# Fitting a Nanobody to an ATP-Binding Cassette Protein

A leucine in one of the target's loops lies at the heart of this site, with arginines and nonpolar patches nearby. The target is an ATP-binding cassette domain-containing protein from Alphaproteobacteria, and the binder is a 112-residue nanobody.

Target sequence: MSTQQGFAGIGQSDRTAPTPLLPVSLENVCFGVNGADLLHDVSLTIGPGNRTVIMGPNGAGKSLLLRLMQGLISPTRGKLTWRRDWNSRQGTQGGTPGSATGGMPSGAPPVSIVLQRPVLLRRSVAANLTHALRVLRVPRAERAARLEELLTLGNLQDRRDQPARSLSGGEQQRLATVRALAASPEMLLLDEPTASLDPQATHAIEGLIQSSHERGTKIVMVTHDMGQAKRIADEVVFVSQGRIAEFTPAETFFTQPQSEEARAYLSGQLVI

Starting binder: EVQLVESGGGLVQAGGSLRLSCVASGIDLSYVGNAWYRQPPGNERDWVATIINKSTYYADSVKGRFTVSRDNAKNTLYLQMNSLEPEDTATYYCWDQSFAIWGQGTLVTVSS

Predicted structure:
């Protein structure tokens, strides 16, 4: 069996496919506000394939890690490096002089996010999805079919003309998740996507995450729900006081946690 | 179609102020998060400020001097820049997280 490193045979997809997005590496990353570090000397490598769950107490830095990977903020010290630089002209650092477009990225974004509280347009369910398809430059002739696929994926067909903000919280979160998946992202970031949802709605979101993962999407999810983490995670990053306390396979984390902070957290003790 | 267009740059004396605008068309800026970046001449693009919903974040180099805001009714992102220094000279770009698109940039030159 030839290895993936041995791309000697050029297939159609290999010649036209972009460099894989992952891994993404953080090297001694700090992030601070008002001269005070909120992330301290974080080193972490997130690879393809495994579903990564980020856990830890509130305020430990979990959402900041997601925002760094989204490109919404940048390290104040250290560096964050993608295998394929998708988010800035900085990834072309020795190459491109200024262009007429000012460094606009090409193609659909490879990283999408689902927030704890969905941000929905004040329009119908269908309009929220159609808006995403327009921005992604889906050809007009294909939009109706793609809309039906997305509505079906979210089990929202019967809600298509309903105002999005009148949906239940679970339905709103399904809509937001499906919208994030419209780009077929290589990586899906989820920031406590089910924190406010009942068990049935939680399972629906987990189903979307699971099917996306089966289609090759890298999952990185922040949650404090132990049951959800056990159901989803292949590996756990435990964050405490702005530091990575532990990064281990999920079975190890839940049965034989290696850090004092993780042990205290799993026993229900206060973790700072 | 889908565009972010920056404006409001220009030549200003050190200590002065400018307000940059970024008008979006084809997308709604109220969607997720938006940022300002800048590229000083001959250097890499640096992060400046970010707004996510109502929360704002700033690079240490601009904190206290720059303010990012967003007017959803006008679909416009703003950067108010006060107490400008020559080191703030750069082309300023706005960025939308939802679809990872950049504007064309607006040049700010701060003379000493």
């Amino acid at each position: 069996m030839s290895t993936q490193q041995g791309f000697a045979g050029i297939g159609q997809s290999d010649r036209t496919a972009p460099t894989p997005l992952l891994p993404v590496s953080l090297e001694n990353v700090c992030f601070g506000v008002n001269g005070a570090d909120l992330l301290h000397d974080v080193s972490l490598t997130i690879g393809p394939g495994n579903r990564t769950v980020i856990m830890g107490p509130n305020g430990a830095g979990k959402s900041l890690l997601l925002r760094l990977m989204q490109g919404l903020i940048s390290p104040t010290r250290g560096k964050l490096t993608w295998r394929r630089d998708w988010n800035s002209r900085q990834g072309t650092q020795g190459g491109t002089p200024g262009s007429a477009t000012g460094g606009m990225p090409s193609g659909a974004p490879p990283v999408s996010i689902v927030l704890q509280r969905p941000v929905l347009l004040r329009r119908s369910v269908a309009a929220n999805l159609t808006h995403a398809l327009r921005v992604l430059r889906v050809p007009r002739a294909e939009r109706a079919a793609r809309l039906e696929e997305l509505l079906t994926l979210g089990n929202l067909q019967d809600r298509r003309d309903q105002p999005a903000r009148s949906l239940s919280g679970g339905e709103q979160q399904r809509l937001a998740t499906v919208r994030a998946l419209a780009a077929s992202p290589e990586m899906l970031l989820l920031d406590e996507p089910t924190a406010s949802l009942d068990p049935q709605a939680t399972h629906a979101i987990e189903g979307l995450i699971q099917s996306s993962h089966e289609r090759g999407t890298k999952i990185v999810m922040v949650t404090h729900d132990m049951g959800q983490a056990k159901r989803i995670a292949d590996e756990v990053v435990f964050v405490s006081q702005g530091r990575i306390a532990e990064f281990t396979p999920a079975e190890t984390f839940f049965t034989q946690p290696q850090s004092e902070e993780a042990r205290a957290y799993l026993s229900g003790q206060l973790v700072i | 179609e889908v565009q972010l267009v920056e404006s409001g740059g220009g030549l200003v004396q050190a200590g002065g102020s400018l307000r940059l605008s970024c008008v979006a068309s084809g997308i709604d800026l109220s969607y997720v998060g938006n940022a300002w970046y800048r590229q000083p001449p001959g250097n890499e693009r640096d992060w400046v400020a970010t707004i996510i919903n109502k929360s704002t974040y700033y690079a240490d180099s601009v904190k206290g001097r720059f303010t990012v805001s967003r007017d959803n009714a006008k679909n416009t992102l703003y950067l108010q820049m006060n107490s400008l220094e020559p080191e703030d000279t750069a082309t300023y770009y706005c960025w939308d997280q939802s679809f990872a698109i950049w504007g064309q940039g607006t040049l700010v030159t701060v003379s000493s």

All structures and binding effects here are computed, and only experiments could confirm them. Numbering runs sequentially along each chain, without an antibody scheme. Each candidate is made from and compared with the reference, the best design so far.

## The CDR loops

Binder Asn34 grazes target Leu72, while Phe99 in CDR3 rests against target Pro109, Ala132, Val135 and Leu136. Does N34F+F99T gain or lose affinity?

Prediction: It loses a great deal, and the reference stands. No reliable pose emerges. Removing a ring from a nonpolar patch is a plausible cause, but either mutation could be responsible.

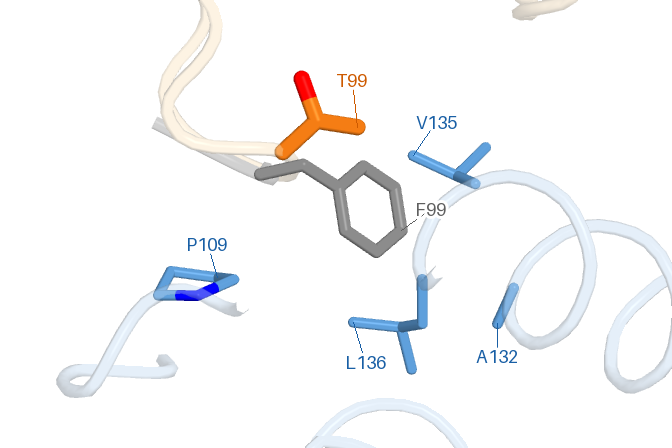
F99T is shown with the old side chain gray, the new one orange, and target Pro109, Ala132, Val135 and Leu136 blue. Each close-up shows one of several predicted models, with close polar atoms joined by dashes; the description keeps to bonds found in a majority of the models.

In CDR1, Ile27 touches target Val135. Binder Asp28 and Tyr31 both contact target Leu121, the former also pairing with Arg123 and the latter packing against and hydrogen-bonding to Arg179. In which direction does I27L+D28S+Y31H push binding?

Prediction: It stays about level, and the reference is kept. Leu27 brushes target Leu121, Ser28 has no stable partner, and His31 hydrogen-bonds to target Arg117. Binder Tyr57 loses its bond to target Arg67. The original CDR1 contacts appear replaceable.

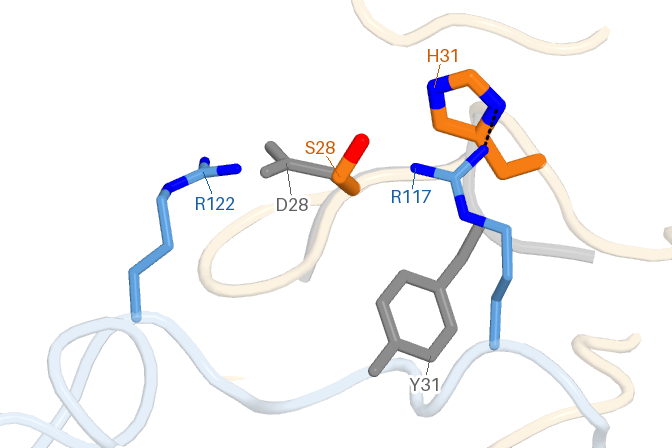
Y31H and D28S are shown with target Arg117 and Arg122.

In CDR2, Ile52 lies against target Arg67 and Leu72, and Asn53 skims target Val119. Would I52L+N53D be an upgrade?

Prediction: Yes, and it becomes the reference. Leu52 keeps the same partners, Asp53 makes no lasting contact, and binder Asp28 gains a salt bridge to target Arg165. Added negative charge may suit this arginine-rich site, though neither mutation is tested alone.

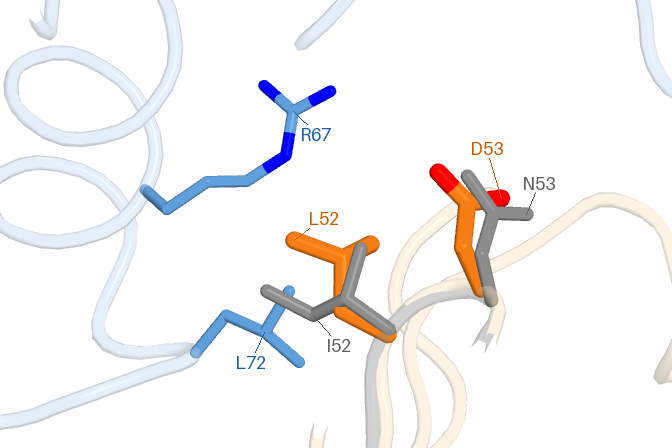
I52L+N53D is shown with target Arg67 and Leu72.

Binder Tyr31 now leans on target Arg117, Ser98 touches target Val119, and Ala100 has no steady partner. How does Y31D+S98A+A100Q alter the interaction?

Prediction: It is greatly enhanced, and all three mutations carry forward. Gln100 hydrogen-bonds to target Gln70 and the Val111 backbone. Ala98 stays on Val119, which Asp31 just reaches, and binder Gln97 gains contact with target Leu115. The new bonds, the nonpolar alanine and the extra negative charge may each contribute.

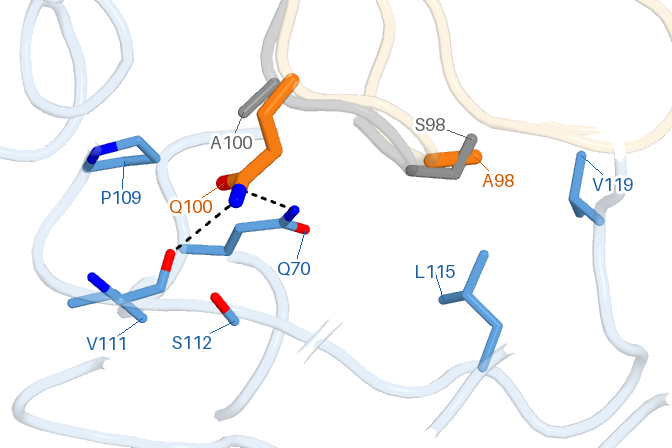
A100Q and S98A are shown with target Gln70, Pro109, Val111, Ser112, Leu115 and Val119.

## Around target Gln70 and Leu72

Binder Gln97 hydrogen-bonds to target Gln70 through side chain and backbone, and nestles against Gln70, Leu72 and Leu115. Does Q97E gain or lose affinity?

Prediction: Neither; affinity is roughly conserved, and Gln97 stays. Glu97 forms a salt bridge with target Arg67, but its side-chain bond to Gln70 disappears, as does the one from binder Gln100. The gains and losses probably cancel.

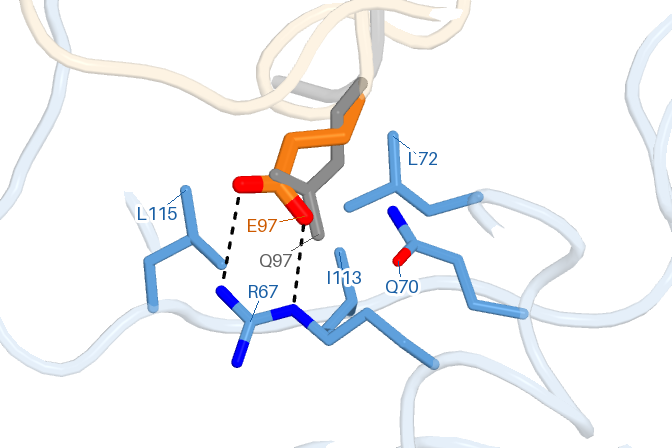
Q97E is shown with target Arg67, Gln70, Leu72, Ile113 and Leu115.

Binder Asn34 still makes only glancing contact with target Leu72. In which direction does N34L push binding?

Prediction: Upward, giving a new reference. Leu34 also just grazes Leu72, and binder Gln100 loses its bond to target Gln70, so the contacts do not explain the gain. A less polar residue may help the binder's own loops settle.

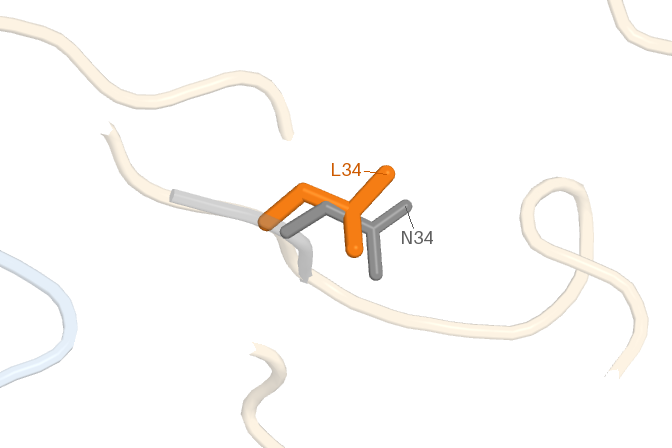
N34L is shown with no target residue close enough to draw.

Binder Gln100 sits against target Pro109 and hydrogen-bonds to the Val111 backbone. Would swapping in Q100M be an upgrade?

Prediction: No, a downgrade, so Gln100 remains. Met100 contacts target Gln70 and Trp86 instead. Methionine lacks glutamine's amide, and its new packing apparently cannot repay the lost backbone bond.

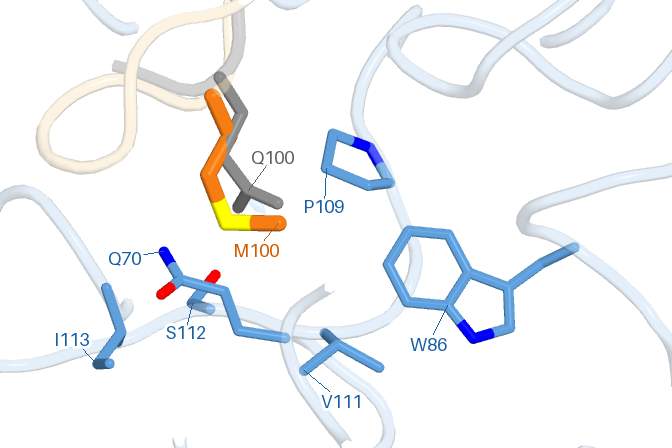
Q100M is shown with target Gln70, Trp86, Pro109 and Val111.

## The nonpolar patches and their edges

Binder Tyr57 covers target Phe31, Val33 and Ile73, while binder Phe99 now lies against target Val119, Leu121 and Arg179. How does Y57P+F99S alter the interaction?

Prediction: It is sharply diminished, and the candidate is dropped. The binder cannot be placed with confidence. Losing both rings probably strips away packing, and proline may also distort the backbone.

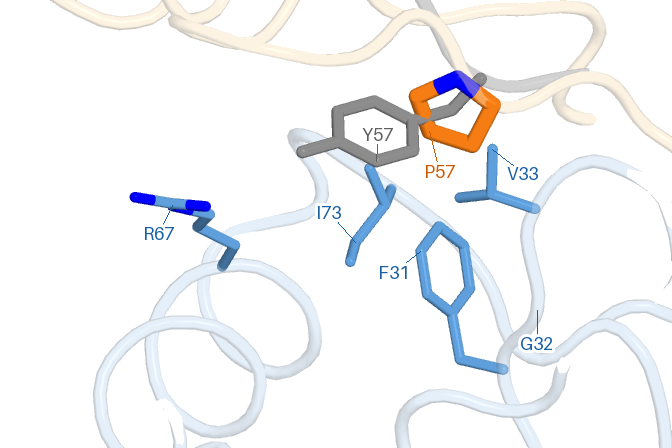
Y57P is shown with target Phe31, Gly32, Val33, Arg67 and Ile73.

Binder Leu34 sits at the fringe of target Leu72. Does L34T gain or lose affinity?

Prediction: Neither, to any clear degree, and Leu34 is retained. Thr34 makes the same faint contact. Since a small, partly polar residue does about as well, leucine's advantage over asparagine is unlikely to come from nonpolar bulk alone.

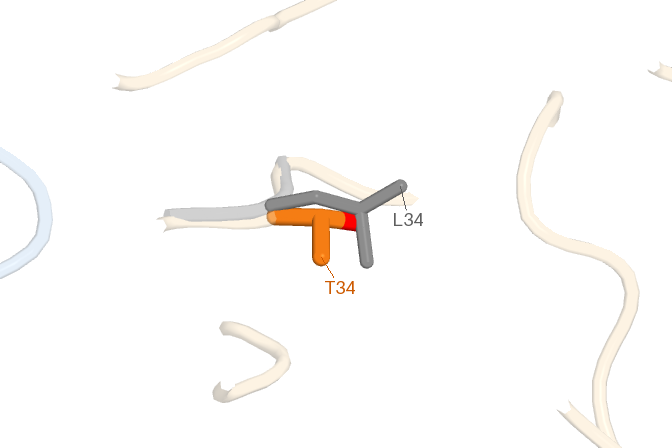
L34T is shown with no target residue within drawing range.

Binder Gly33 skims target Leu72, Phe99 meets target Val119, Leu121 and Arg179, and Ile101 rests on target Val135. In which direction does G33A+F99D+I101V push binding?

Prediction: Steeply downward, leaving the reference in place. The pose shifts, with Ala33 against Leu72, Asp99 salt-bridged to Arg179 and Val101 scarcely reaching Val135. A charge pair seems a poor substitute for the ring's packing, although the other mutations may share the blame.

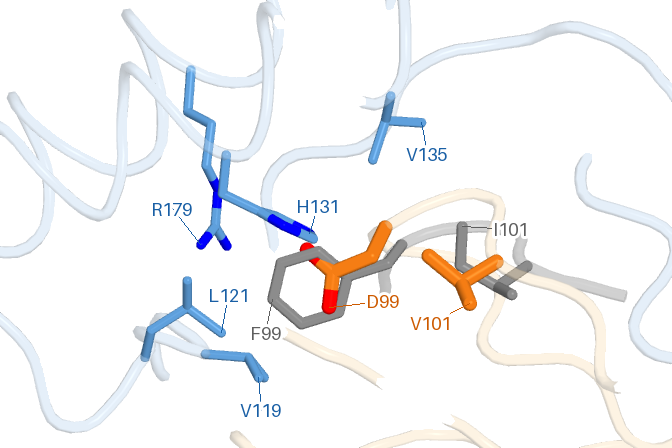
F99D and I101V are shown with target Val119, Leu121, His131, Val135 and Arg179.

Binder Asp31 lightly touches target Val119 and Arg165, as binder Leu34 does target Leu72. Would D31G+L34R be an upgrade?

Prediction: No, a downgrade, and neither mutation is kept. Gly31 has no stable contact, and Arg34 only brushes Leu72. These small contact changes explain little, but both mutations make the binder more positive, which an arginine-rich surface may resist.

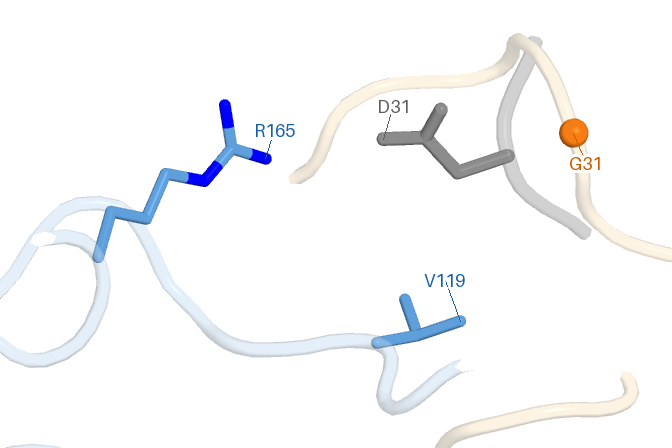
D31G is shown with target Val119 and Arg165.

## Around target Val119

Binder Leu34 borders target Leu72. Binder Ala98 and Phe99 share target Val119, with the ring extending to Leu121 and Arg179. How does L34I+A98M+F99Q alter the interaction?

Prediction: It is greatly diminished, and the reference holds. In a shifted pose, Ile34 has no steady partner, Met98 spreads over target Ile113, Leu115 and Val119, and Gln99 keeps only Leu121. Loss of the ring is again a suspect, though it is not isolated.

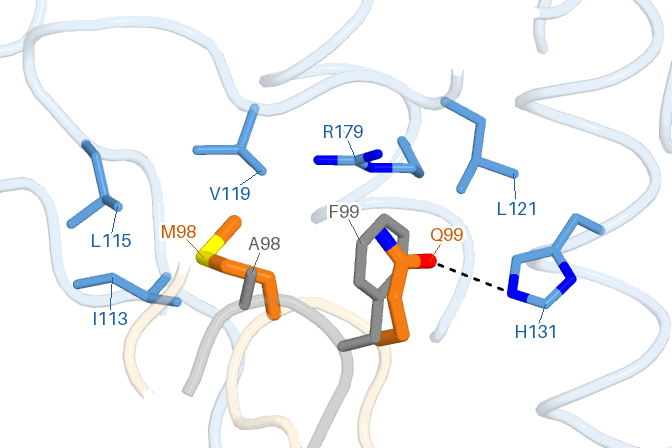
F99Q and A98M are shown with target Ile113, Leu115, Val119, Leu121, His131 and Arg179.

Binder Asp28 now pairs with target Arg122, Asp31 grazes target Val119 and Arg165, and Ala98 sits on Val119. Does D28G+D31H+A98V gain or lose affinity?

Prediction: It loses affinity and is set aside. The binder shifts, and Gly28 cannot keep the salt bridge. His31 hydrogen-bonds to target Arg117, and Val98 touches target Leu115 and Val119. Losing negative charge may outweigh these additions, though the earlier candidate containing D28S gives up an acid at no clear cost.

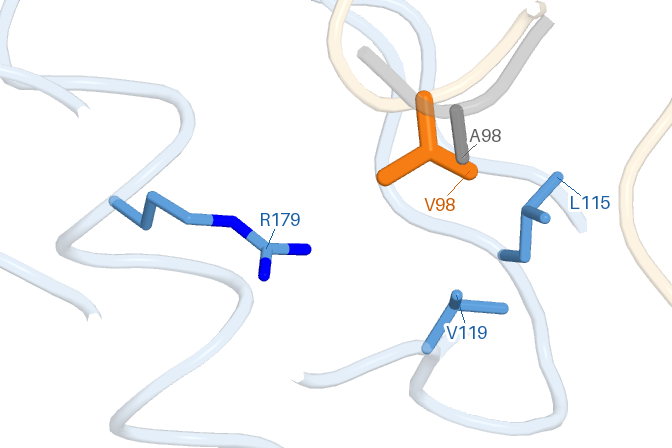
A98V is shown with target Leu115, Val119 and Arg179.

## CDR2 and target Ile73

Binder Tyr57 lies across target Phe31, Val33 and Ile73, and binder Ala98 contacts target Val119. Would Y57M+A98L be an upgrade?

Prediction: No, more of a wash, so the reference is unchanged. Met57 retains Phe31 and Ile73, while Leu98 reaches target Arg179 as well as Val119. Both positions seem to accept other hydrophobic side chains, unless opposing effects are cancelling.

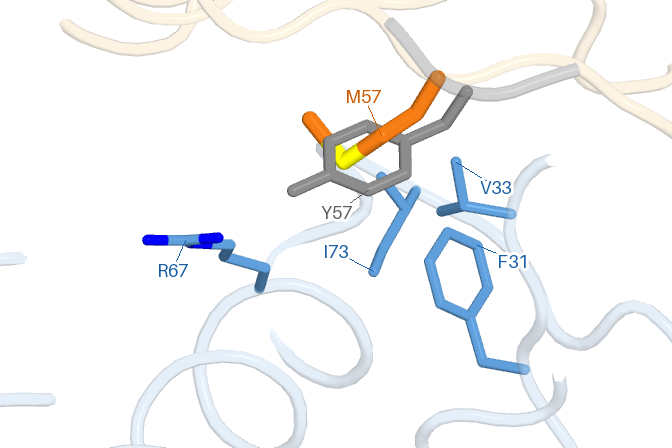
Y57M is shown with target Phe31, Val33, Arg67 and Ile73.

Binder Gly26 just reaches target Leu121. Binder Thr50 hydrogen-bonds to the target's Leu72 backbone and fits against Leu72 and Ile73. In which direction does G26R+T50E push binding?

Prediction: Far downward, and the candidate is discarded. No dependable pose is found. Glutamate may be too long and too charged for threonine's snug position, and Arg26 may be repelled by target arginines.

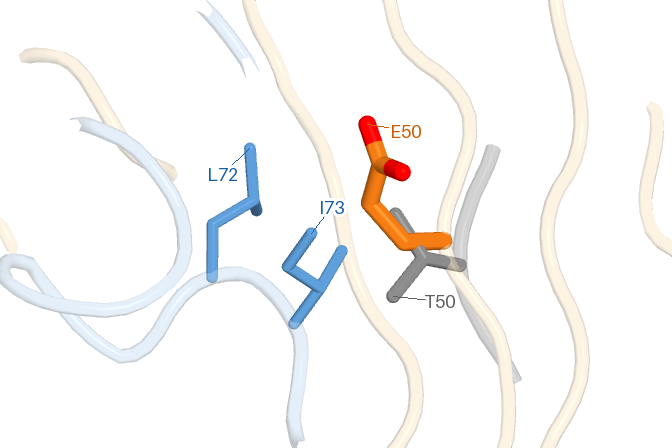
T50E is shown with target Leu72 and Ile73.

## The whole interface

The best design overall carries Y31D+N34L+I52L+N53D+S98A+A100Q. It has a confidently modelled interface and is predicted to bind far better than the start.

Final binder: EVQLVESGGGLVQAGGSLRLSCVASGIDLSDVGLAWYRQPPGNERDWVATILDKSTYYADSVKGRFTVSRDNAKNTLYLQMNSLEPEDTATYYCWDQAFQIWGQGTLVTVSS

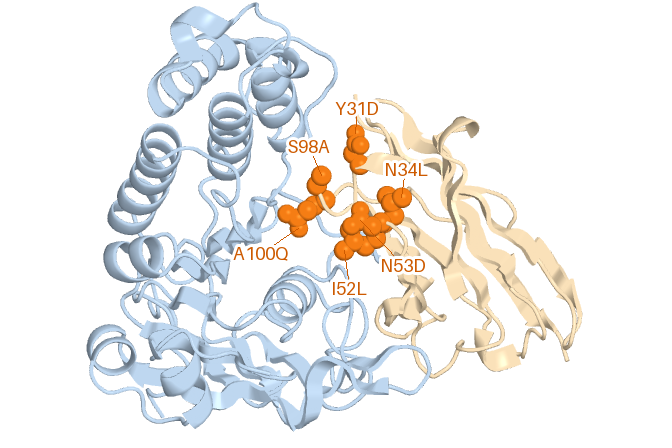
The final complex shows the target in pale blue and the binder in pale orange, with side chains that differ from the start as orange spheres.

The predictions favor a binder that surrounds the target's Gln70 to Ser74 stretch with aromatic Tyr37, Trp47 and Trp95, a compact hydrogen-bonding Thr50, and glutamine or glutamate at 97. In CDR3 they also favor Gln100, whose amide reaches the target backbone, and Phe99 against target Val119, Leu121 and Arg179. Every candidate lacking that ring fares far worse, although each carries other mutations too.

Elsewhere on the binder, they favor tyrosine or methionine at 57, alanine or leucine at 98, and leucine or threonine at 34. Leu52 and the acids at 31 and 53 belong to improved combinations, without individual proof. The changes to avoid, on these predictions, are methionine at 100 and, with less certainty about individual blame, polar replacements for Phe99, proline at 57, a long charged residue at 50 and added positive charge in CDR1.